Fitting a nanobody to a cyanobacterial glutaredoxin

This site on a glutaredoxin from Cyanophyceae posed a problem of mixed chemistry. Greasy side chains lay among charged ones and exposed backbone, so a binder had to cover the grease without leaving polar groups stranded.

The target sequence: MKITVVKKMKADGTLCRKSANVIDDLNRLGLVDQIDEFVVAEEHEPTSQGIALALKHNVDAAPFFIVEEGDSTRVYTTYFLFLKEIFNQEVSEDDEIAEIMAQNPDLSFI

The starting nanobody: EVQLVESGGGLVQAGDSLRLSCTASGRISSKASVAWFRQAPGKEREFVSVISLITLTPDYADSVRGRFSISADSAKNTVYLQMNSLKPEDTAVYYCAVSHNTRIVGRVYESEVDHWGQGTQVTVSS

This is the structural model for those sequences.
């Protein structure tokens, strides 16, 4: 099983906040060693490896997670779903819902 | 095998700026840290700066914080050290170093370095 994390870099060379938070959480959980590759999507560099992967998988946001196992490839755009399914982490329903709502603001129109 | 080549060293006046480059000949792991060390004549080699390729977060020795800036260009397989407001005390051979230790917090220690460059001389005259 090969796990790739695609992270978003701002023009100033630092990670976008959501990408930084995901990496901090992976470190807190002791899971960084289980990630095979971190790939950069540069906000102002359309030829970056991370943008190429986003285009290949029809993803329009970072961070996202690519899991390859044998001939199968799964792509996660929701961090807590990735944690739950790949690492069997206990993820609160409230945290998972909050992440989905942040990615889909139309769902929070009430 | 990874080979590291430093460039950009030279002789400058106090207060000047200089930009060092470290280019790797092979693929560096996306989980590596890239550091700069320096060794002045008659002194032990000391840590200068590091950037984690995981977090893209730099760290610096106190003696250079605020004057030096480290950055990475993954497309060119190159790490830079921008050295501003140079002092005679900054005179040293500067070494690029790669560590595959996946610790993403804090400096790199010499025992954690997997690959060293050959060094580039920086001389700062008064």
């Amino acid at each position: 099983m090969k796990i790739t994390v695609v992270k978003k870099m701002k023009a100033d060379g630092t990670l976008c906040r959501k990408s930084a938070n995901v990496i901090d959480d992976l470190n807190r959980l002791g899971l960084v060693d289980q990630i095979d590759e971190f790939v950069v999507a540069e906000e102002h560099e359309p030829t970056s490896q991370g943008i190429a992967l986003a285009l290949k998988h029809n993803v329009d946001a970072a961070p996202f997670f690519i899991v390859e196992e044998g001939d199968s490839t799964r792509v996660y755009t929701t961090y807590f779903l990735f944690l739950k399914e790949i690492f069997n982490q206990e993820v609160s329903e409230d945290d998972e819902i909050a992440e989905i709502m942040a990615q889909n603001p139309d769902l929070s129109f009430i | 095998e990874v080979q590291l080549v430093e460039s950009g060293g030279g002789l400058v006046q106090a207060g000047d700026s200089l930009r060092l480059s470290c280019t790797a000949s092979g693929r560096i792991s996306s989980k590596a840290s890239v550091a700069w060390f320096r060794q002045a004549p008659g002194k032990e080699r000391e840590f200068v700066s590091v950037i984690s390729l995981i977090t893209l977060t730099p760290d610096y020795a106190d003696s250079v914080r605020g004057r030096f800036s480290i950055s990475a260009d993954s497309a060119k397989n190159t790490v830079y050290l921008q050295m501003n407001s140079l002092k005679p005390e900054d005179t040293a051979v500067y070494y690029c170093a790669v560590s595959h230790n996946t610790r993403i917090v804090g400096r790199v220690y010499e025992s954690e370095v997997d690959h060293w460059g050959q060094g580039t001389q920086v001389t700062v005259s008064s």

Numbering ran sequentially along each chain, not by an antibody scheme. All structures and outcomes here were predicted by a model, and none was measured. Each mutant was built on and compared with the best design so far, the incumbent.

The first mutant carried L53W and I54L in CDR2. Both original residues hydrogen-bonded through their backbones to the target's Lys7, and Ile54 also packed against its Ile23 and Phe38. The mutant ranked about level and was set aside. The backbone bonds survived, as bonds that need no side chain can, and Leu54 also reached the target's Val32.

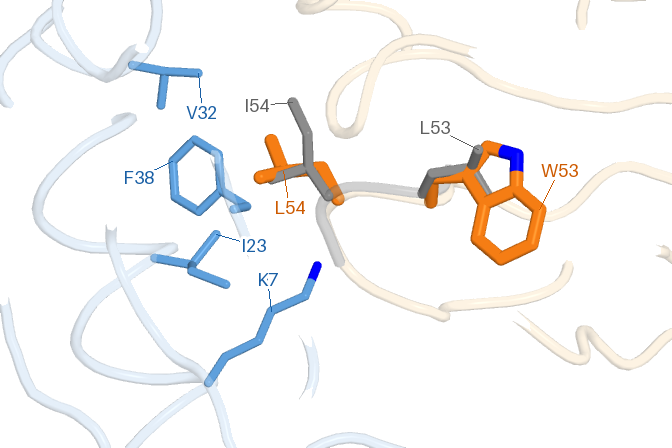
I54L and L53W near the target's Lys7, Ile23, Val32 and Phe38, with old side chains gray, new ones orange and target residues blue. Dashes in these pictures mark polar contacts in a single prediction; the text counts only contacts that most of the models share.

S30I replaced a CDR1 serine that lay against the target's Phe38 and hydrogen-bonded to its backbone. By the model, this mutant was far less likely to bind. No reliable pose emerged, perhaps because isoleucine was too bulky and lacked the hydroxyl.

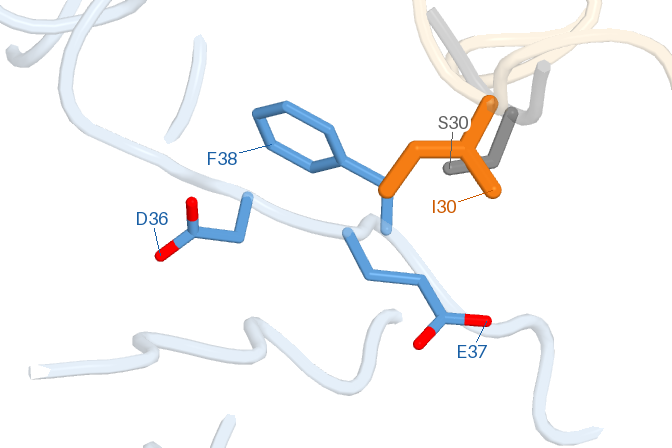
S30I, overlaid on the earlier pose, beside the target's Asp36, Glu37 and Phe38.

L56F and T57R came together in CDR2, where Leu56 rested on the target's Met9 and Leu15 and Thr57 had no lasting contact. The pair ranked far higher and became the incumbent. Phe56 extended the packing to the target's Lys7 and Val40, Arg57 formed a salt bridge with its Asp24, and framework Ser74 gained a hydrogen bond to its Glu42. Broader nonpolar cover and charge pairing could each have contributed.

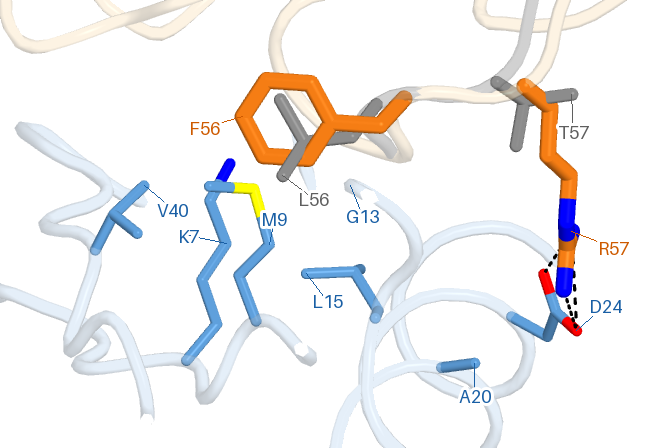
L56F and T57R with the target's Lys7, Met9, Leu15, Asp24 and Val40.

L53D was paired with T102W in CDR3. Leu53 bonded to the target's Lys7 by its backbone, and Thr102 hydrogen-bonded to the target's Asp33. This mutant ranked lower. Both bonds persisted and Trp102 packed on the target's Val32, but Ser74 lost its bond. The cost could not be assigned to either replacement.

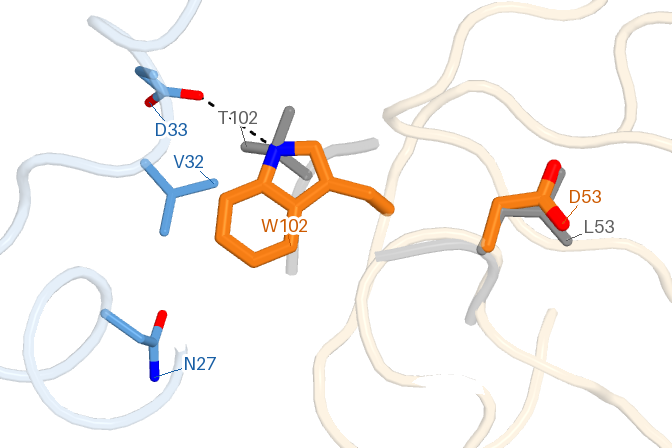
T102W and L53D with the target's Asn27, Val32 and Asp33.

R57K and I104D altered the arginine paired with the target's Asp24 and a CDR3 isoleucine lying against its Asn27. The model judged binding less likely. Lys57 preserved the salt bridge, while Asp104 put a negative charge near Asp24. Repulsion was a plausible cause, though the lysine was not tested separately.

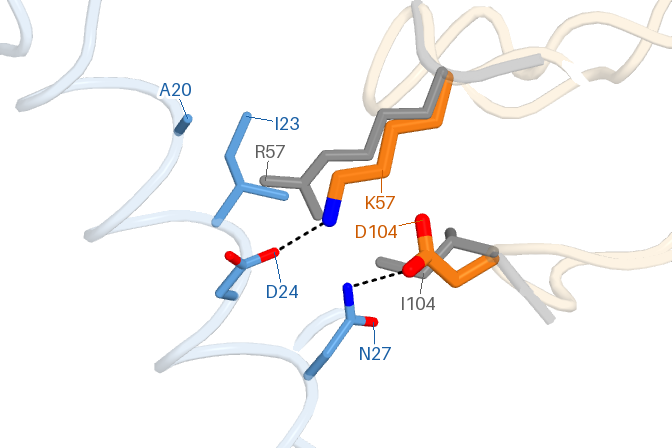
I104D and R57K with the target's Ile23, Asp24 and Asn27.

T102P, on its own, replaced the threonine bonded to the target's Asp33. It ranked higher and was carried forward. Pro102 only grazed the target's Val32 and Asp33, so contacts did not explain the gain. Proline restricts the backbone and may have steadied the loop.

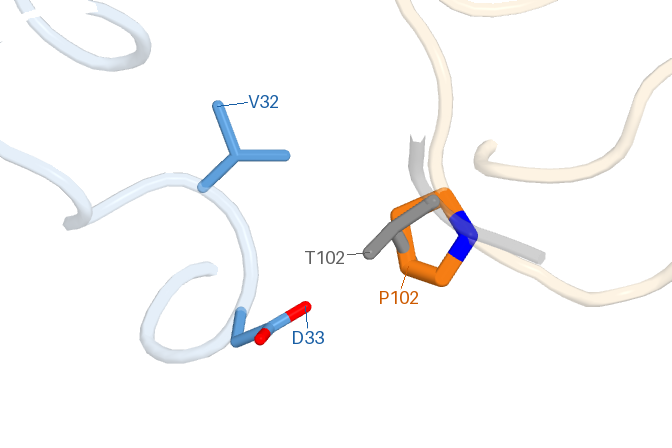
T102P beside the target's Val32 and Asp33.

I54V and T55V changed the isoleucine against the target's Ile23 and Phe38 and a threonine that brushed its Lys7, Leu15 and Ile23. The ranking fell a long way. Val54 kept the same partners and Val55 packed on Ile23, leaving no obvious explanation, although the shorter Val54 may have fitted less snugly.

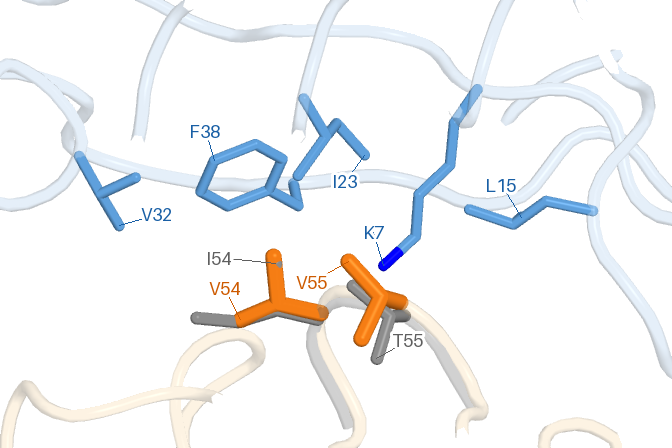
I54V and T55V with the target's Lys7, Leu15, Ile23 and Phe38.

I54V was also combined with P102S, exchanging that same packed isoleucine and the proline at the edge of the target's Val32 and Asp33. By the model, binding became less likely. Val54 again kept its partners, and Ser102 made no stable contact. Suspicion fell on the recurring valine, but losing proline's stiffness could also have mattered.

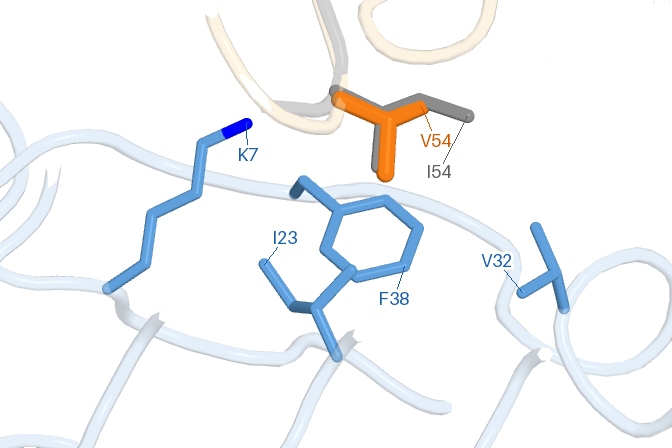
I54V with the target's Lys7, Ile23, Val32 and Phe38.

L53Y replaced the leucine whose backbone bonded to the target's Lys7. The ranking was essentially unchanged, and the incumbent stayed. Tyr53 kept the bond, though the binder's Phe56 no longer packed on Lys7. The side chain at 53 seemed to do little at the interface.

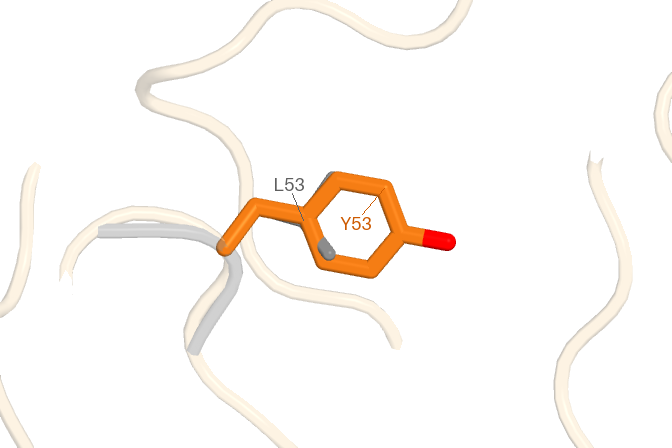
L53Y, with no target residue near enough to be drawn.

S30P and I104N changed the serine bonded to the target's Phe38 backbone and the isoleucine against its Asn27. The mutant ranked far lower. The model found no dependable pose. Proline could not donate serine's hydrogen bond and asparagine offered less nonpolar surface, so either might have been responsible.

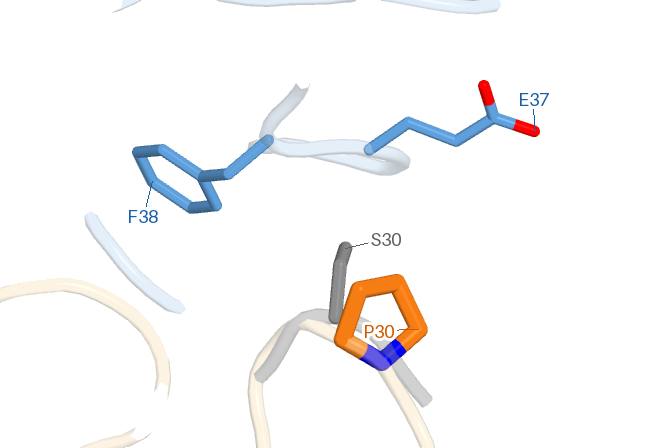
S30P beside the target's Glu37 and Phe38.

K31M came with L53T. In CDR1, Lys31 packed on the target's Phe38 and hydrogen-bonded to the backbone of its Asp33 and Ile35, while Leu53 made its backbone bond to Lys7. Binding was predicted to be much less likely. The pose was uncertain. Methionine lacks lysine's amino group for bonding to backbone carbonyls, a reasonable suspect, though threonine could have shared the blame.

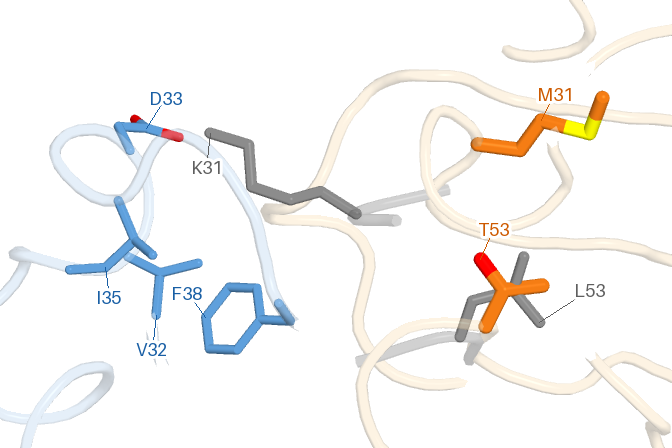
K31M and L53T, overlaid on the earlier pose, with the target's Asp33, Ile35 and Phe38.

F56L and R57T restored the starting residues in place of the ring on the target's Lys7, Met9, Leu15 and Val40 and the arginine at its Asp24. This mutant ranked much lower. Leu56 reached only Met9 and Leu15, and the salt bridge vanished, supporting the pair's value without separating its members.

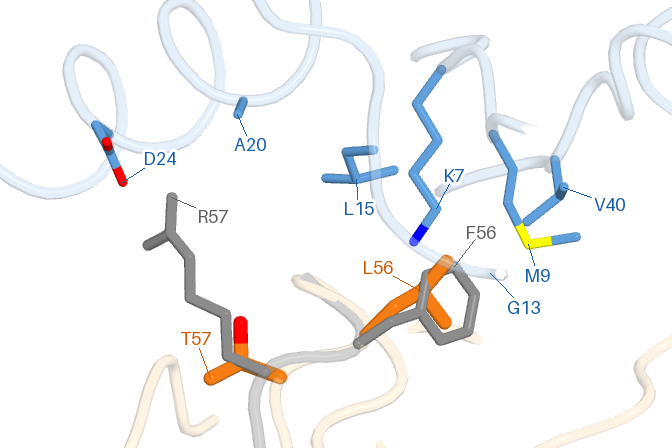
F56L and R57T with the target's Lys7, Met9, Leu15, Asp24 and Val40.

T55S and V105S replaced the threonine skimming the target's Lys7, Leu15 and Ile23 and a CDR3 valine with no persistent contact. By the model, this mutant was more likely to bind, and it became the incumbent. Ser55 lightly touched Leu15 and Ile23, and Ser105 held nothing steadily, but the binder's Ile104 now packed on Ile23 too. Smaller side chains may have let the loops settle closer.

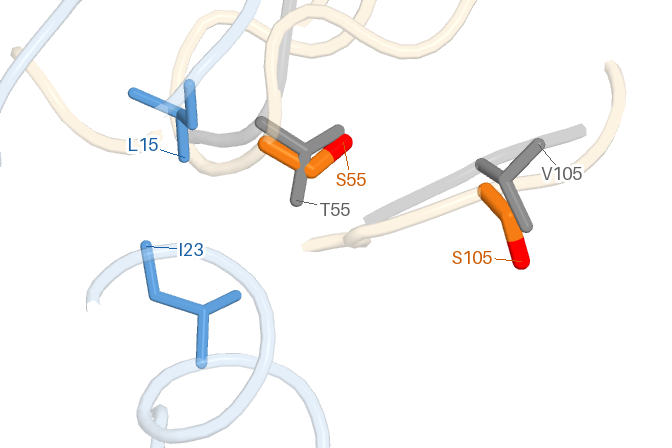
T55S and V105S with the target's Leu15 and Ile23.

R27N and S30A changed the CDR1 arginine salt-bridged to the target's Glu37 and the serine bonded to its Phe38 backbone. The ranking dropped sharply. Asn27 of the binder found no steady partner, Ala30 kept only the packing, and Lys31 lost its bond to the target's Asp33. The loop's polar anchoring had apparently loosened.

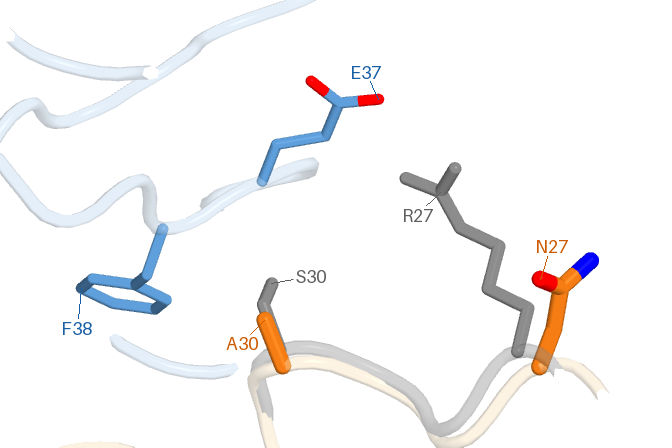
S30A and R27N beside the target's Glu37 and Phe38.

S30A alone removed just the hydroxyl from that serine at the target's Phe38. The model rated this mutant far less likely to bind. Ala30 still packed on Phe38 but made no hydrogen bond. Since alanine added no bulk, the missing hydroxyl was the likeliest cause, and isoleucine and proline had lacked it too.

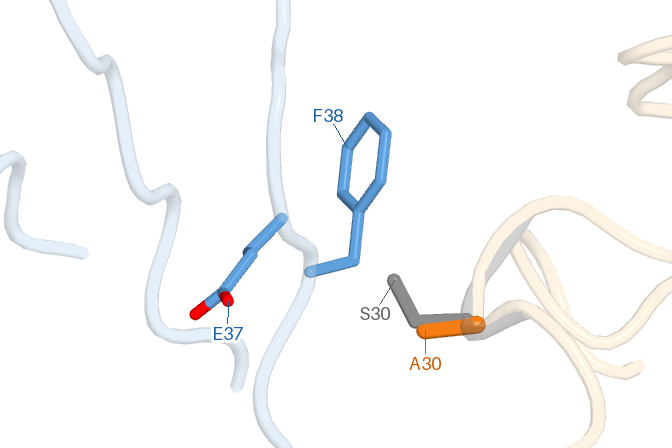
S30A beside the target's Glu37 and Phe38.

S55W and F56W replaced the serine grazing the target's Leu15 and Ile23 and the phenylalanine spanning its Lys7, Met9, Leu15 and Val40. The mutant ranked far lower. Trp55 packed on the target's Ile23 and Asn27 and hydrogen-bonded to its Asp24, but Trp56 lost Lys7 and the binder's Ile104 lost Ile23. The large rings probably disturbed the surrounding fit.

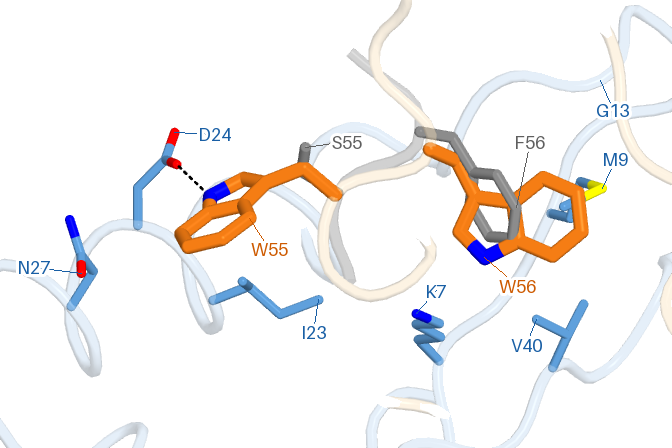
F56W and S55W with the target's Lys7, Met9, Ile23, Asp24, Asn27 and Val40.

The best design carried T55S, L56F, T57R, T102P and V105S. It ranked far higher than the start, with a confidently predicted interface.

Its sequence: EVQLVESGGGLVQAGDSLRLSCTASGRISSKASVAWFRQAPGKEREFVSVISLISFRPDYADSVRGRFSISADSAKNTVYLQMNSLKPEDTAVYYCAVSHNPRISGRVYESEVDHWGQGTQVTVSS

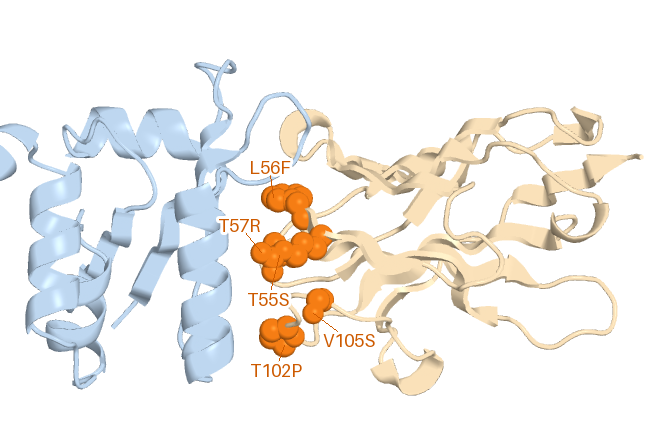
The final complex, with the target pale blue, the binder pale orange and side chains that differ from the start as orange spheres.

The predictions favored polar anchors in CDR1, most clearly the Ser30 hydroxyl at the target's Phe38 backbone. Lys31 at neighboring target backbone and Arg27 at Glu37 also looked worth keeping, though neither was changed alone. In CDR2, they favored Phe56 over the target's Met9, Leu15 and Val40 together with Arg57 at its Asp24, plus isoleucine or perhaps leucine at 54 against its Ile23 and Phe38. Position 53 accepted aromatic rings without gain. In CDR3, the model preferred proline at 102 and nonpolar Ile104 against the target's Ile23 and Asn27, and it favored the small serines at 55 and 105 as a pair.

The things to avoid, by these predictions, were losing the hydroxyl at 30 and, on the evidence of paired replacements, valine at 54, tryptophans at 55 and 56, and negative charge near the target's Asp24.